# Tuning a minibinder against a cyanobacterial hemerythrin domain

The starting design is a 92-residue helical minibinder that lies against a hemerythrin domain-containing protein from Cyanobacteriota. Every structure and binding outcome here is a computer prediction, and none has been measured in an experiment.

Target sequence: MLAAEHRSIEQRIDALEAANHAVEAERRFRELYRILFLHHYGETLVFYPSMREYEQTAVYLETVEEEHSTTMVLLEQMRQLSPVDPTFQARLDELKELIMGHIEEEENEIFAAVRTCMDEQELRQLAQEFKSIQIKTAPKIEARIKDLNP

Starting binder sequence: HSLSEEGLSEEERRERIEDAIKAILRRIADRLEKGAARPEVVILSLKGILDVLKELGLDPEFAAQVSEAIKVLGKEYRDPRRAIRYINIAIA

The predicted pose of the binder on its target:
Amino acid sequence: MLAAEHRSIEQRIDALEAANHAVEAERRFRELYRILFLHHYGETLVFYPSMREYEQTAVYLETVEEEHSTTMVLLEQMRQLSPVDPTFQARLDELKELIMGHIEEEENEIFAAVRTCMDEQELRQLAQEFKSIQIKTAPKIEARIKDLNP
Amino acid sequence: HSLSEEGLSEEERRERIEDAIKAILRRIADRLEKGAARPEVVILSLKGILDVLKELGLDPEFAAQVSEAIKVLGKEYRDPRRAIRYINIAIA
């Protein structure tokens, strides 16, 4: 269920905001980076193609795809900054607002729209594909994170 | 001592990701064959998939075949059979 993943994303943002030391902030940022990329892959490969097929859900895609694009830009900018840089903190504030609004739209509007046009069999298949792609891509993301940290 | 085979090789990890994406592509091709999916919508979905394939650094031939399906769909909206063939080749 995506709601549990959203709770985990929210917790990791809060943990990064609360970090007291640069080393801890870097560690927590890498964890947030990981979960956001997995979320991005699951939605882009699995959910968004199916949402595109139905007018009831396709209307949301321009907004959610723009939010994903902005999220990836913010993550890359933050990766290039020290966590103690005021610019890193400003980008984190922007990222938090963006992600919280994205989650709210998904949980309050998009999930309801999906249920109007996709039956339970289709939703179960999409959930299986979503979990499958995240499990299989996780090691690749872990390797990428380790390459960034000498 | 390197007797342990519990870890997957990089090739094996790549193959598992590709198999998962192939299942997604097979579903798209099936819908396109049945006339249940519109070619212009499929183009956008394949572009998103192609971006992820490049980002993950998967087999360039796989990415190239998805790219060709996009081009053919863009040129031949009315008859998607050639694009479906490229998708099926990528899956094989």

The binder meets a mostly helical surface with its first two helices. Its Ile21, Ile24, Ile49 and Val52 gather around the target's Leu45. Toward one end, binder Arg27 and Arg31 form salt bridges with target Glu129 and Glu53. Toward the other, binder Ile17 and Leu56 rest against target Lys140.

Each variant is compared with the parent, meaning the best design so far.

## 1. I24L

Problem: Binder Ile24, in helix 1, rests against the target's Leu45. What happens when its isomer leucine takes over?

Solution: I24L is predicted to diminish binding sharply, and the variant cannot be placed reliably on the target. Leucine is equally nonpolar but branches farther from the backbone, so the fit probably depends on shape.

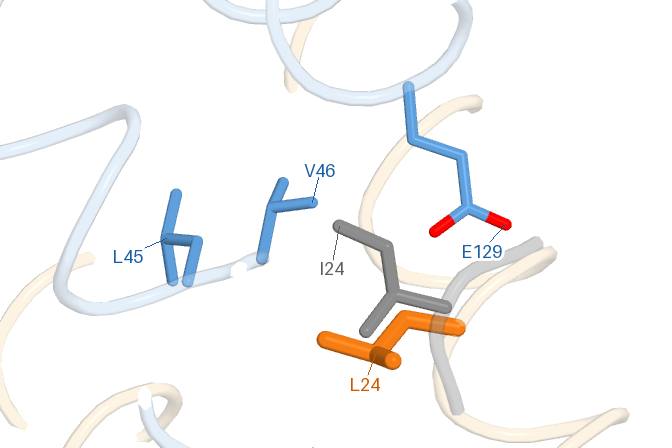
I24L on the parent's pose near target Leu45, Val46 and Glu129, with the old side chain gray, the new one orange and target residues blue. In every panel, a dashed line is a polar contact in that particular model; the description keeps to bonds found in a majority of the models.

## 2. I24W

Problem: Tryptophan offers a much broader surface than Ile24. How does it fare beside target Leu45?

Solution: Here too the substitution is predicted to diminish binding greatly, leaving no dependable binding mode. Together with leucine, this suggests a snug space that suits isoleucine's particular outline. Ile24 stays.

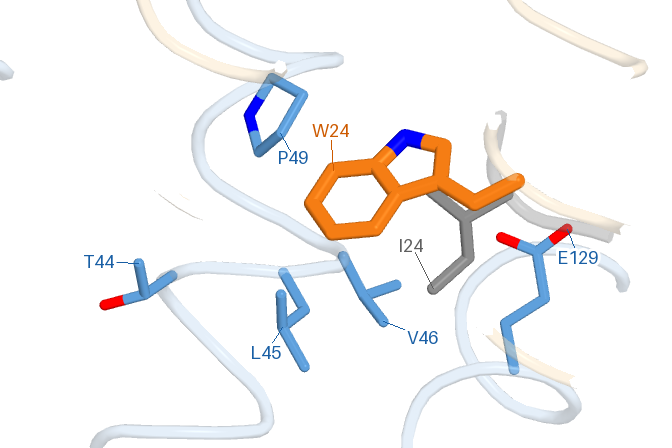
I24W on the parent's pose, with target Thr44, Leu45, Val46, Pro49 and Glu129.

## 3. A37V

Problem: Ala37, in a binder loop, only grazes target Glu53. What does the larger valine do?

Solution: A37V is predicted to boost binding, and this variant becomes the parent. Val37 settles against Glu53, while binder Ile24 gains contact with target Val46 and binder Arg27 nestles against Glu129. The added methyl groups may cover the nonpolar stem of Glu53 and help seat helix 1.

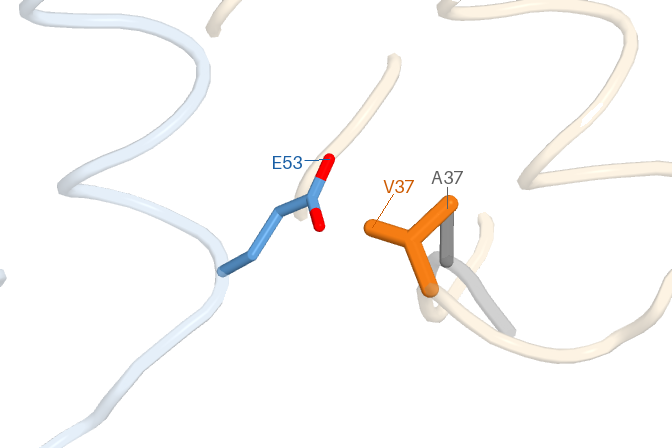
A37V beside target Glu53.

## 4. I49Y

Problem: Binder Ile49 reaches target Leu45 from helix 2. How does an aromatic tyrosine compare?

Solution: The change is predicted to diminish binding heavily, with no trustworthy arrangement of the complex. A long, rigid ring with a polar tip probably crowds the aliphatic cluster around Leu45. The parent keeps Ile49.

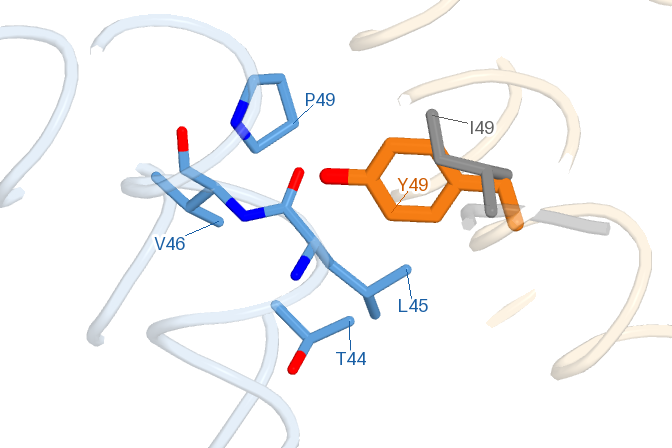
I49Y on the parent's pose, with target Thr44, Leu45, Val46 and Pro49.

## 5. G48D

Problem: Gly48, in binder helix 2, just brushes target Thr44. What follows from placing a negatively charged aspartate here?

Solution: Aspartate is predicted to boost binding, so G48D joins A37V in the parent. Asp48 lies against Thr44 and forms a salt bridge with target Arg52, which apparently outweighs the like charge of nearby target Glu65. Elsewhere, binder Arg27 gains a hydrogen bond to the backbone of target Val46, and binder Ile28 meets target Pro49. Replacing a flexible glycine may also steady the helix.

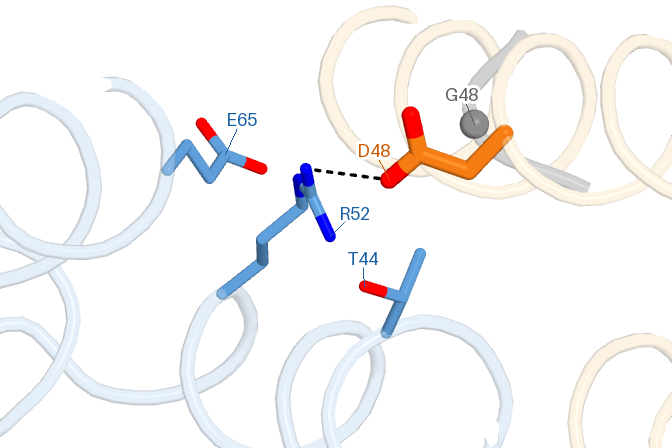
G48D among target Thr44, Arg52 and Glu65.

## 6. L56M

Problem: Leu56, at the end of binder helix 2, touches target Tyr41 and Lys140. Does the more flexible methionine make a difference?

Solution: Predicted binding is essentially unchanged, and Leu56 stays. Met56 keeps both neighbors, reaches target Thr137 and makes a backbone hydrogen bond with Lys140, but binder Ile49 loses touch with Leu45. These shifts may cancel out.

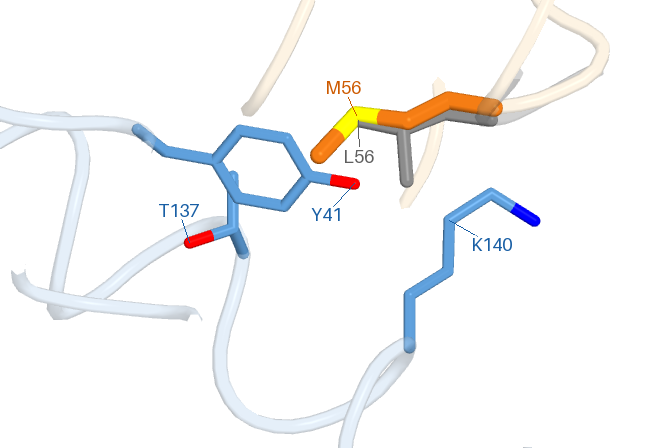
L56M with target Tyr41, Thr137 and Lys140.

## 7. S45H

Problem: Binder Ser45, in helix 2, sits against target Pro49. What is the effect of a histidine ring here?

Solution: S45H is predicted to leave binding about level and is not carried forward. His45 still touches Pro49 and hydrogen-bonds to the backbone of target Leu45. Binder Ile24 trades Leu45 for target Ile133, and binder Val41 meets Glu53, but Arg27 loses its hydrogen bonds to target Val46 and Ser50. The ring seems to be accommodated by a rearrangement that costs what it earns.

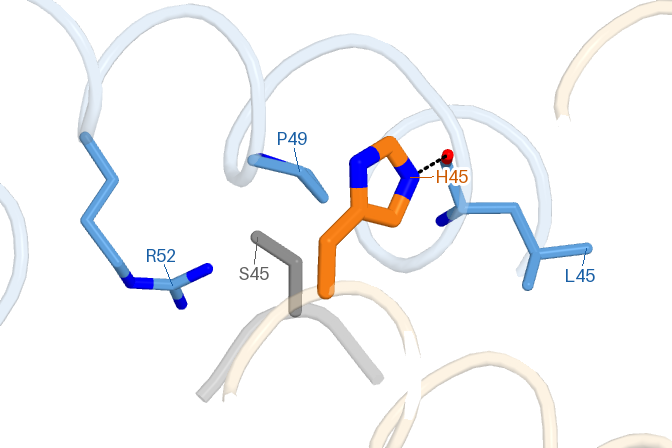
S45H with target Leu45, Pro49 and Arg52.

## 8. R27Y

Problem: From helix 1, binder Arg27 hydrogen-bonds to target Ser50 and the Val46 backbone, lies along Leu126 and Glu129, and forms a salt bridge with Glu129. What does tyrosine do in its place?

Solution: R27Y is predicted to diminish binding severely, and the binder's position becomes uncertain. Tyrosine has neither the positive charge nor the spread of hydrogen-bond donors that arginine offers, so it probably cannot maintain this network. Arg27 is retained.

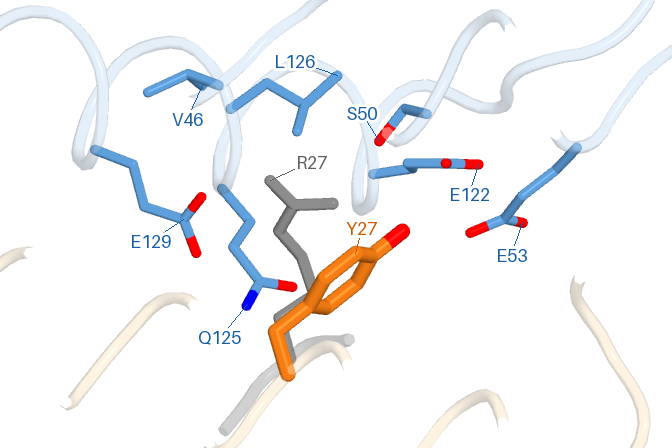
R27Y on the parent's pose, with target residues including Val46, Ser50, Leu126 and Glu129.

## 9. S45D

Problem: Binder Ser45 still rests on target Pro49, not far from Arg52. How does aspartate behave at this position?

Solution: It is predicted to diminish binding by a wide margin, and no convincing complex emerges. Since the larger histidine is tolerated, size is an unlikely cause. A charge may be costly to bury against Pro49, or may repel the binder's own Asp48 one turn away. Serine remains.

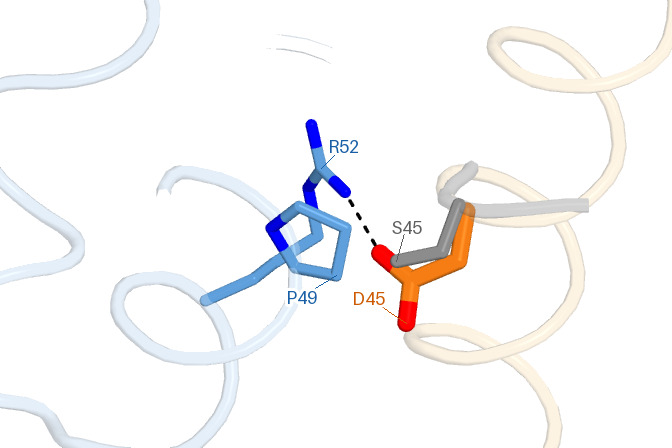
S45D near target Pro49 and Arg52.

## 10. R13K

Problem: Arg13, early in binder helix 1, leans on target Pro139. Does exchanging it for lysine matter?

Solution: The prediction shows little change in binding, so the parent stands. Lys13 also reaches Pro139, although binder Ala20 loses contact with target Ile133. Either long, positive side chain appears adequate at this edge.

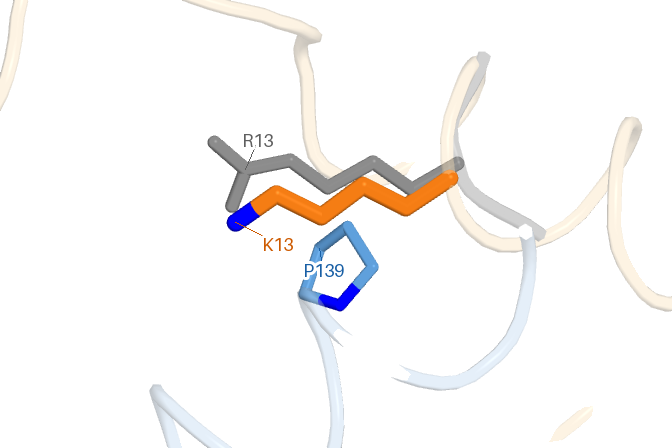
R13K beside target Pro139.

## 11. D48I

Problem: Binder Asp48 touches target Thr44 and pairs with Arg52, close to the like-charged Glu65. What if it becomes an uncharged isoleucine?

Solution: Isoleucine is predicted to diminish binding strongly, with no reliable placement of the binder, so Asp48 stays. Losing the salt bridge is probably only part of the reason, because glycine lacks it too and still gives a complex. A bulky, branched hydrophobe likely fits poorly among these polar groups.

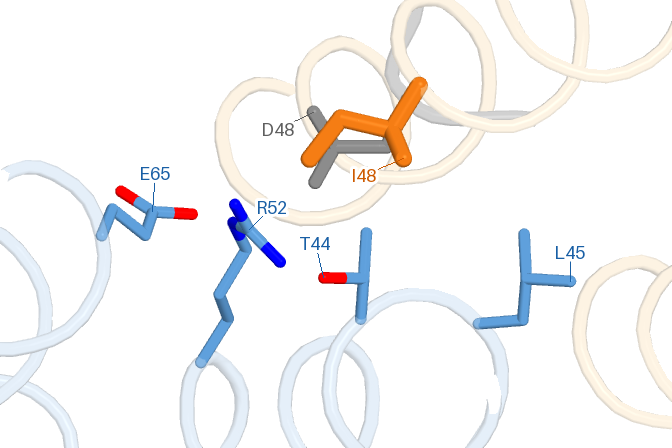
D48I on the parent's pose, with target Thr44, Leu45, Arg52 and Glu65.

## 12. V41A

Problem: Val41, near the start of binder helix 2, contacts target Arg52. What comes of shortening it to alanine?

Solution: The shorter side chain is predicted to boost binding, and the parent becomes A37V/V41A/G48D. Ala41 still touches Arg52, while binder Ile49 no longer meets Leu45. These contacts do not explain the gain. Alanine favors helices more than valine does, and it may leave Arg52 more room.

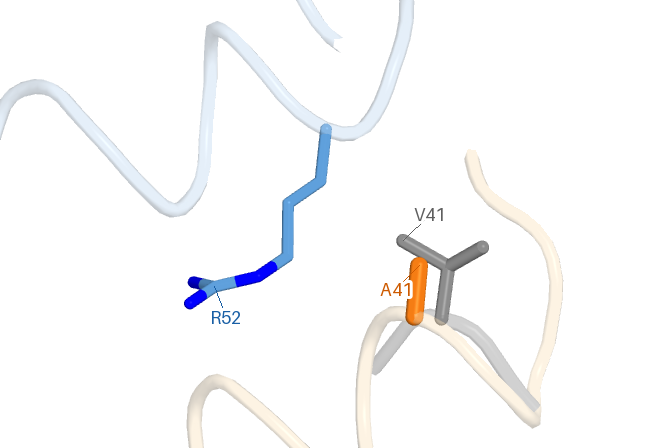
V41A beside target Arg52.

## 13. L58Y

Problem: Leu58, in the binder loop after helix 2, makes only glancing contact with target Lys140. How does tyrosine perform here?

Solution: L58Y is predicted to diminish binding markedly and is dropped. Tyr58 finds no lasting partner on the target, and binder Ile17 loses its contact with Lys140. The ring may disturb the binder's own packing and shift helix 1.

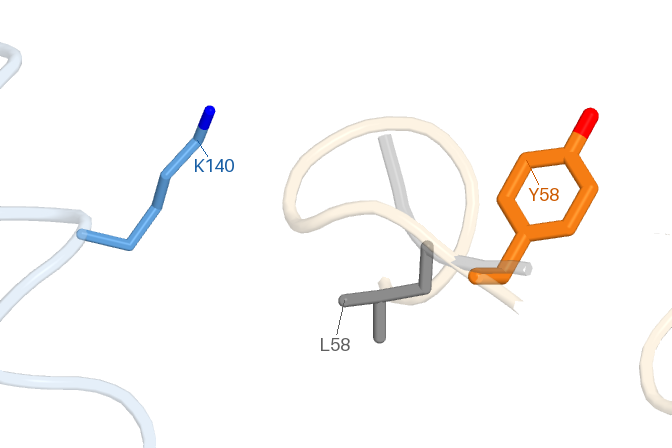
L58Y near target Lys140.

## 14. E76N

Problem: Glu76 lies in a binder loop with no consistent target contact. What does neutral asparagine change?

Solution: Binding is predicted to stay much the same, and Glu76 is kept. Asn76 also stays clear of the target, which probably explains the indifference. A backbone hydrogen bond appears between binder Leu56 and target Lys140 without evident benefit.

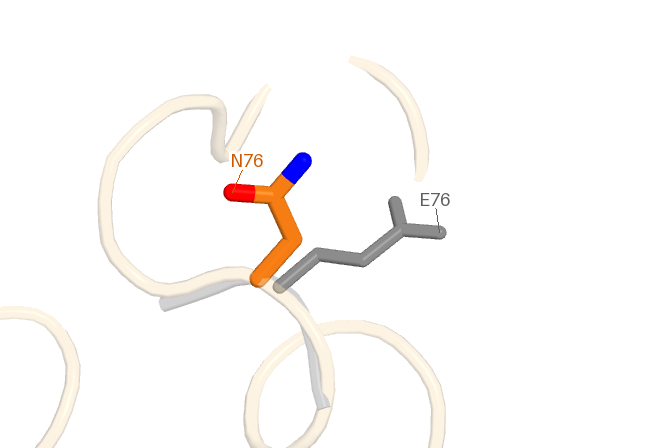
E76N, with no target residue close enough to draw.

## 15. A83G

Problem: Ala83, in binder helix 4, makes no regular contact with the target. What happens when glycine removes its methyl group?

Solution: A83G has no appreciable effect on predicted binding and is not adopted. Gly83 remains off the interface. Binder Arg31 gains a hydrogen bond to target Tyr54, and the backbone bond between Leu56 and Lys140 appears again, but such distant changes may be only small variations in the pose.

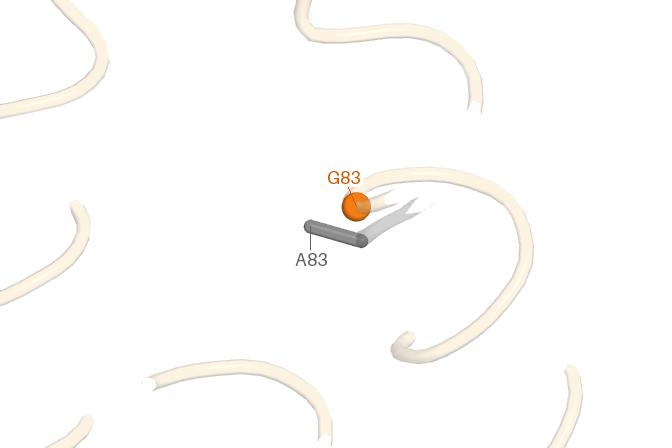
A83G, with no target residue within drawing range.

## 16. R16I

Problem: Binder Arg16, in helix 1, lies along target Lys136, another positive residue. How does nonpolar isoleucine compare?

Solution: The substitution is predicted to diminish binding substantially, so Arg16 stays. Ile16 still touches Lys136, but farther along the helix Ala20 loses target Ile133, and Ile24 and Arg27 both lose their links to target Val46. Arginine may help hold helix 1 in position, though the local contact does not show how.

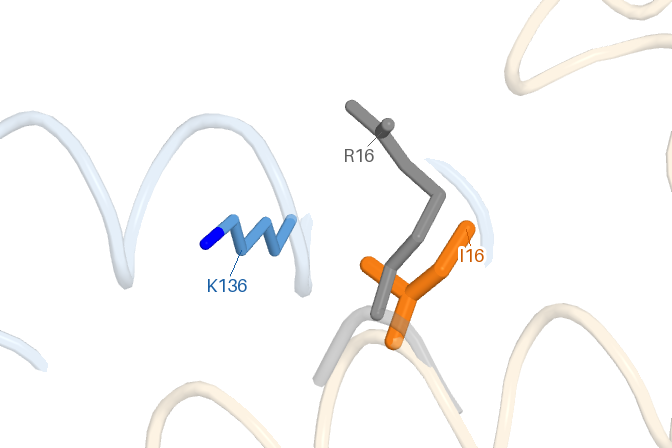
R16I beside target Lys136.

## The resulting design

The best design is A37V/V41A/G48D. It is predicted to bind far better than the start, with a confidently modelled interface.

Final binder sequence: HSLSEEGLSEEERRERIEDAIKAILRRIADRLEKGAVRPEAVILSLKDILDVLKELGLDPEFAAQVSEAIKVLGKEYRDPRRAIRYINIAIA

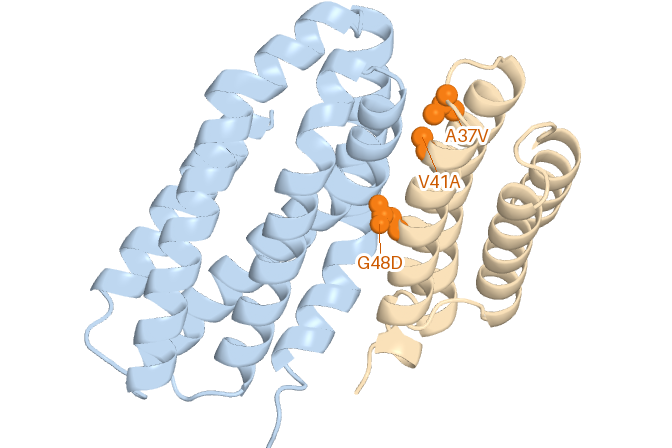
The final complex, with the target pale blue, the binder pale orange and the side chains that differ from the start as orange spheres.

## What this target wants

At the center, the predictions favor compact aliphatic side chains around target Leu45 and Val46. Binder Ile24 and Val52 cover this patch, with Ile28 on neighboring Pro49. Neither leucine nor tryptophan stands in for Ile24, and tyrosine is disfavored at binder position 49.

Around that center, they favor complementary charges. Binder Arg27 ties together target Val46, Ser50 and Glu129, and Asp48 pairs with target Arg52. The final model also shows untested salt bridges from binder Arg31 to Glu53, Glu10 to Lys140 and Glu55 to Arg144.

At the binder's margins, the predictions prefer valine at 37 and alanine at 41, and accept serine or histidine at 45, leucine or methionine at 56, and arginine or lysine at 13. They argue against aspartate at 45, isoleucine at 16 or 48, and tyrosine at 27 or 58.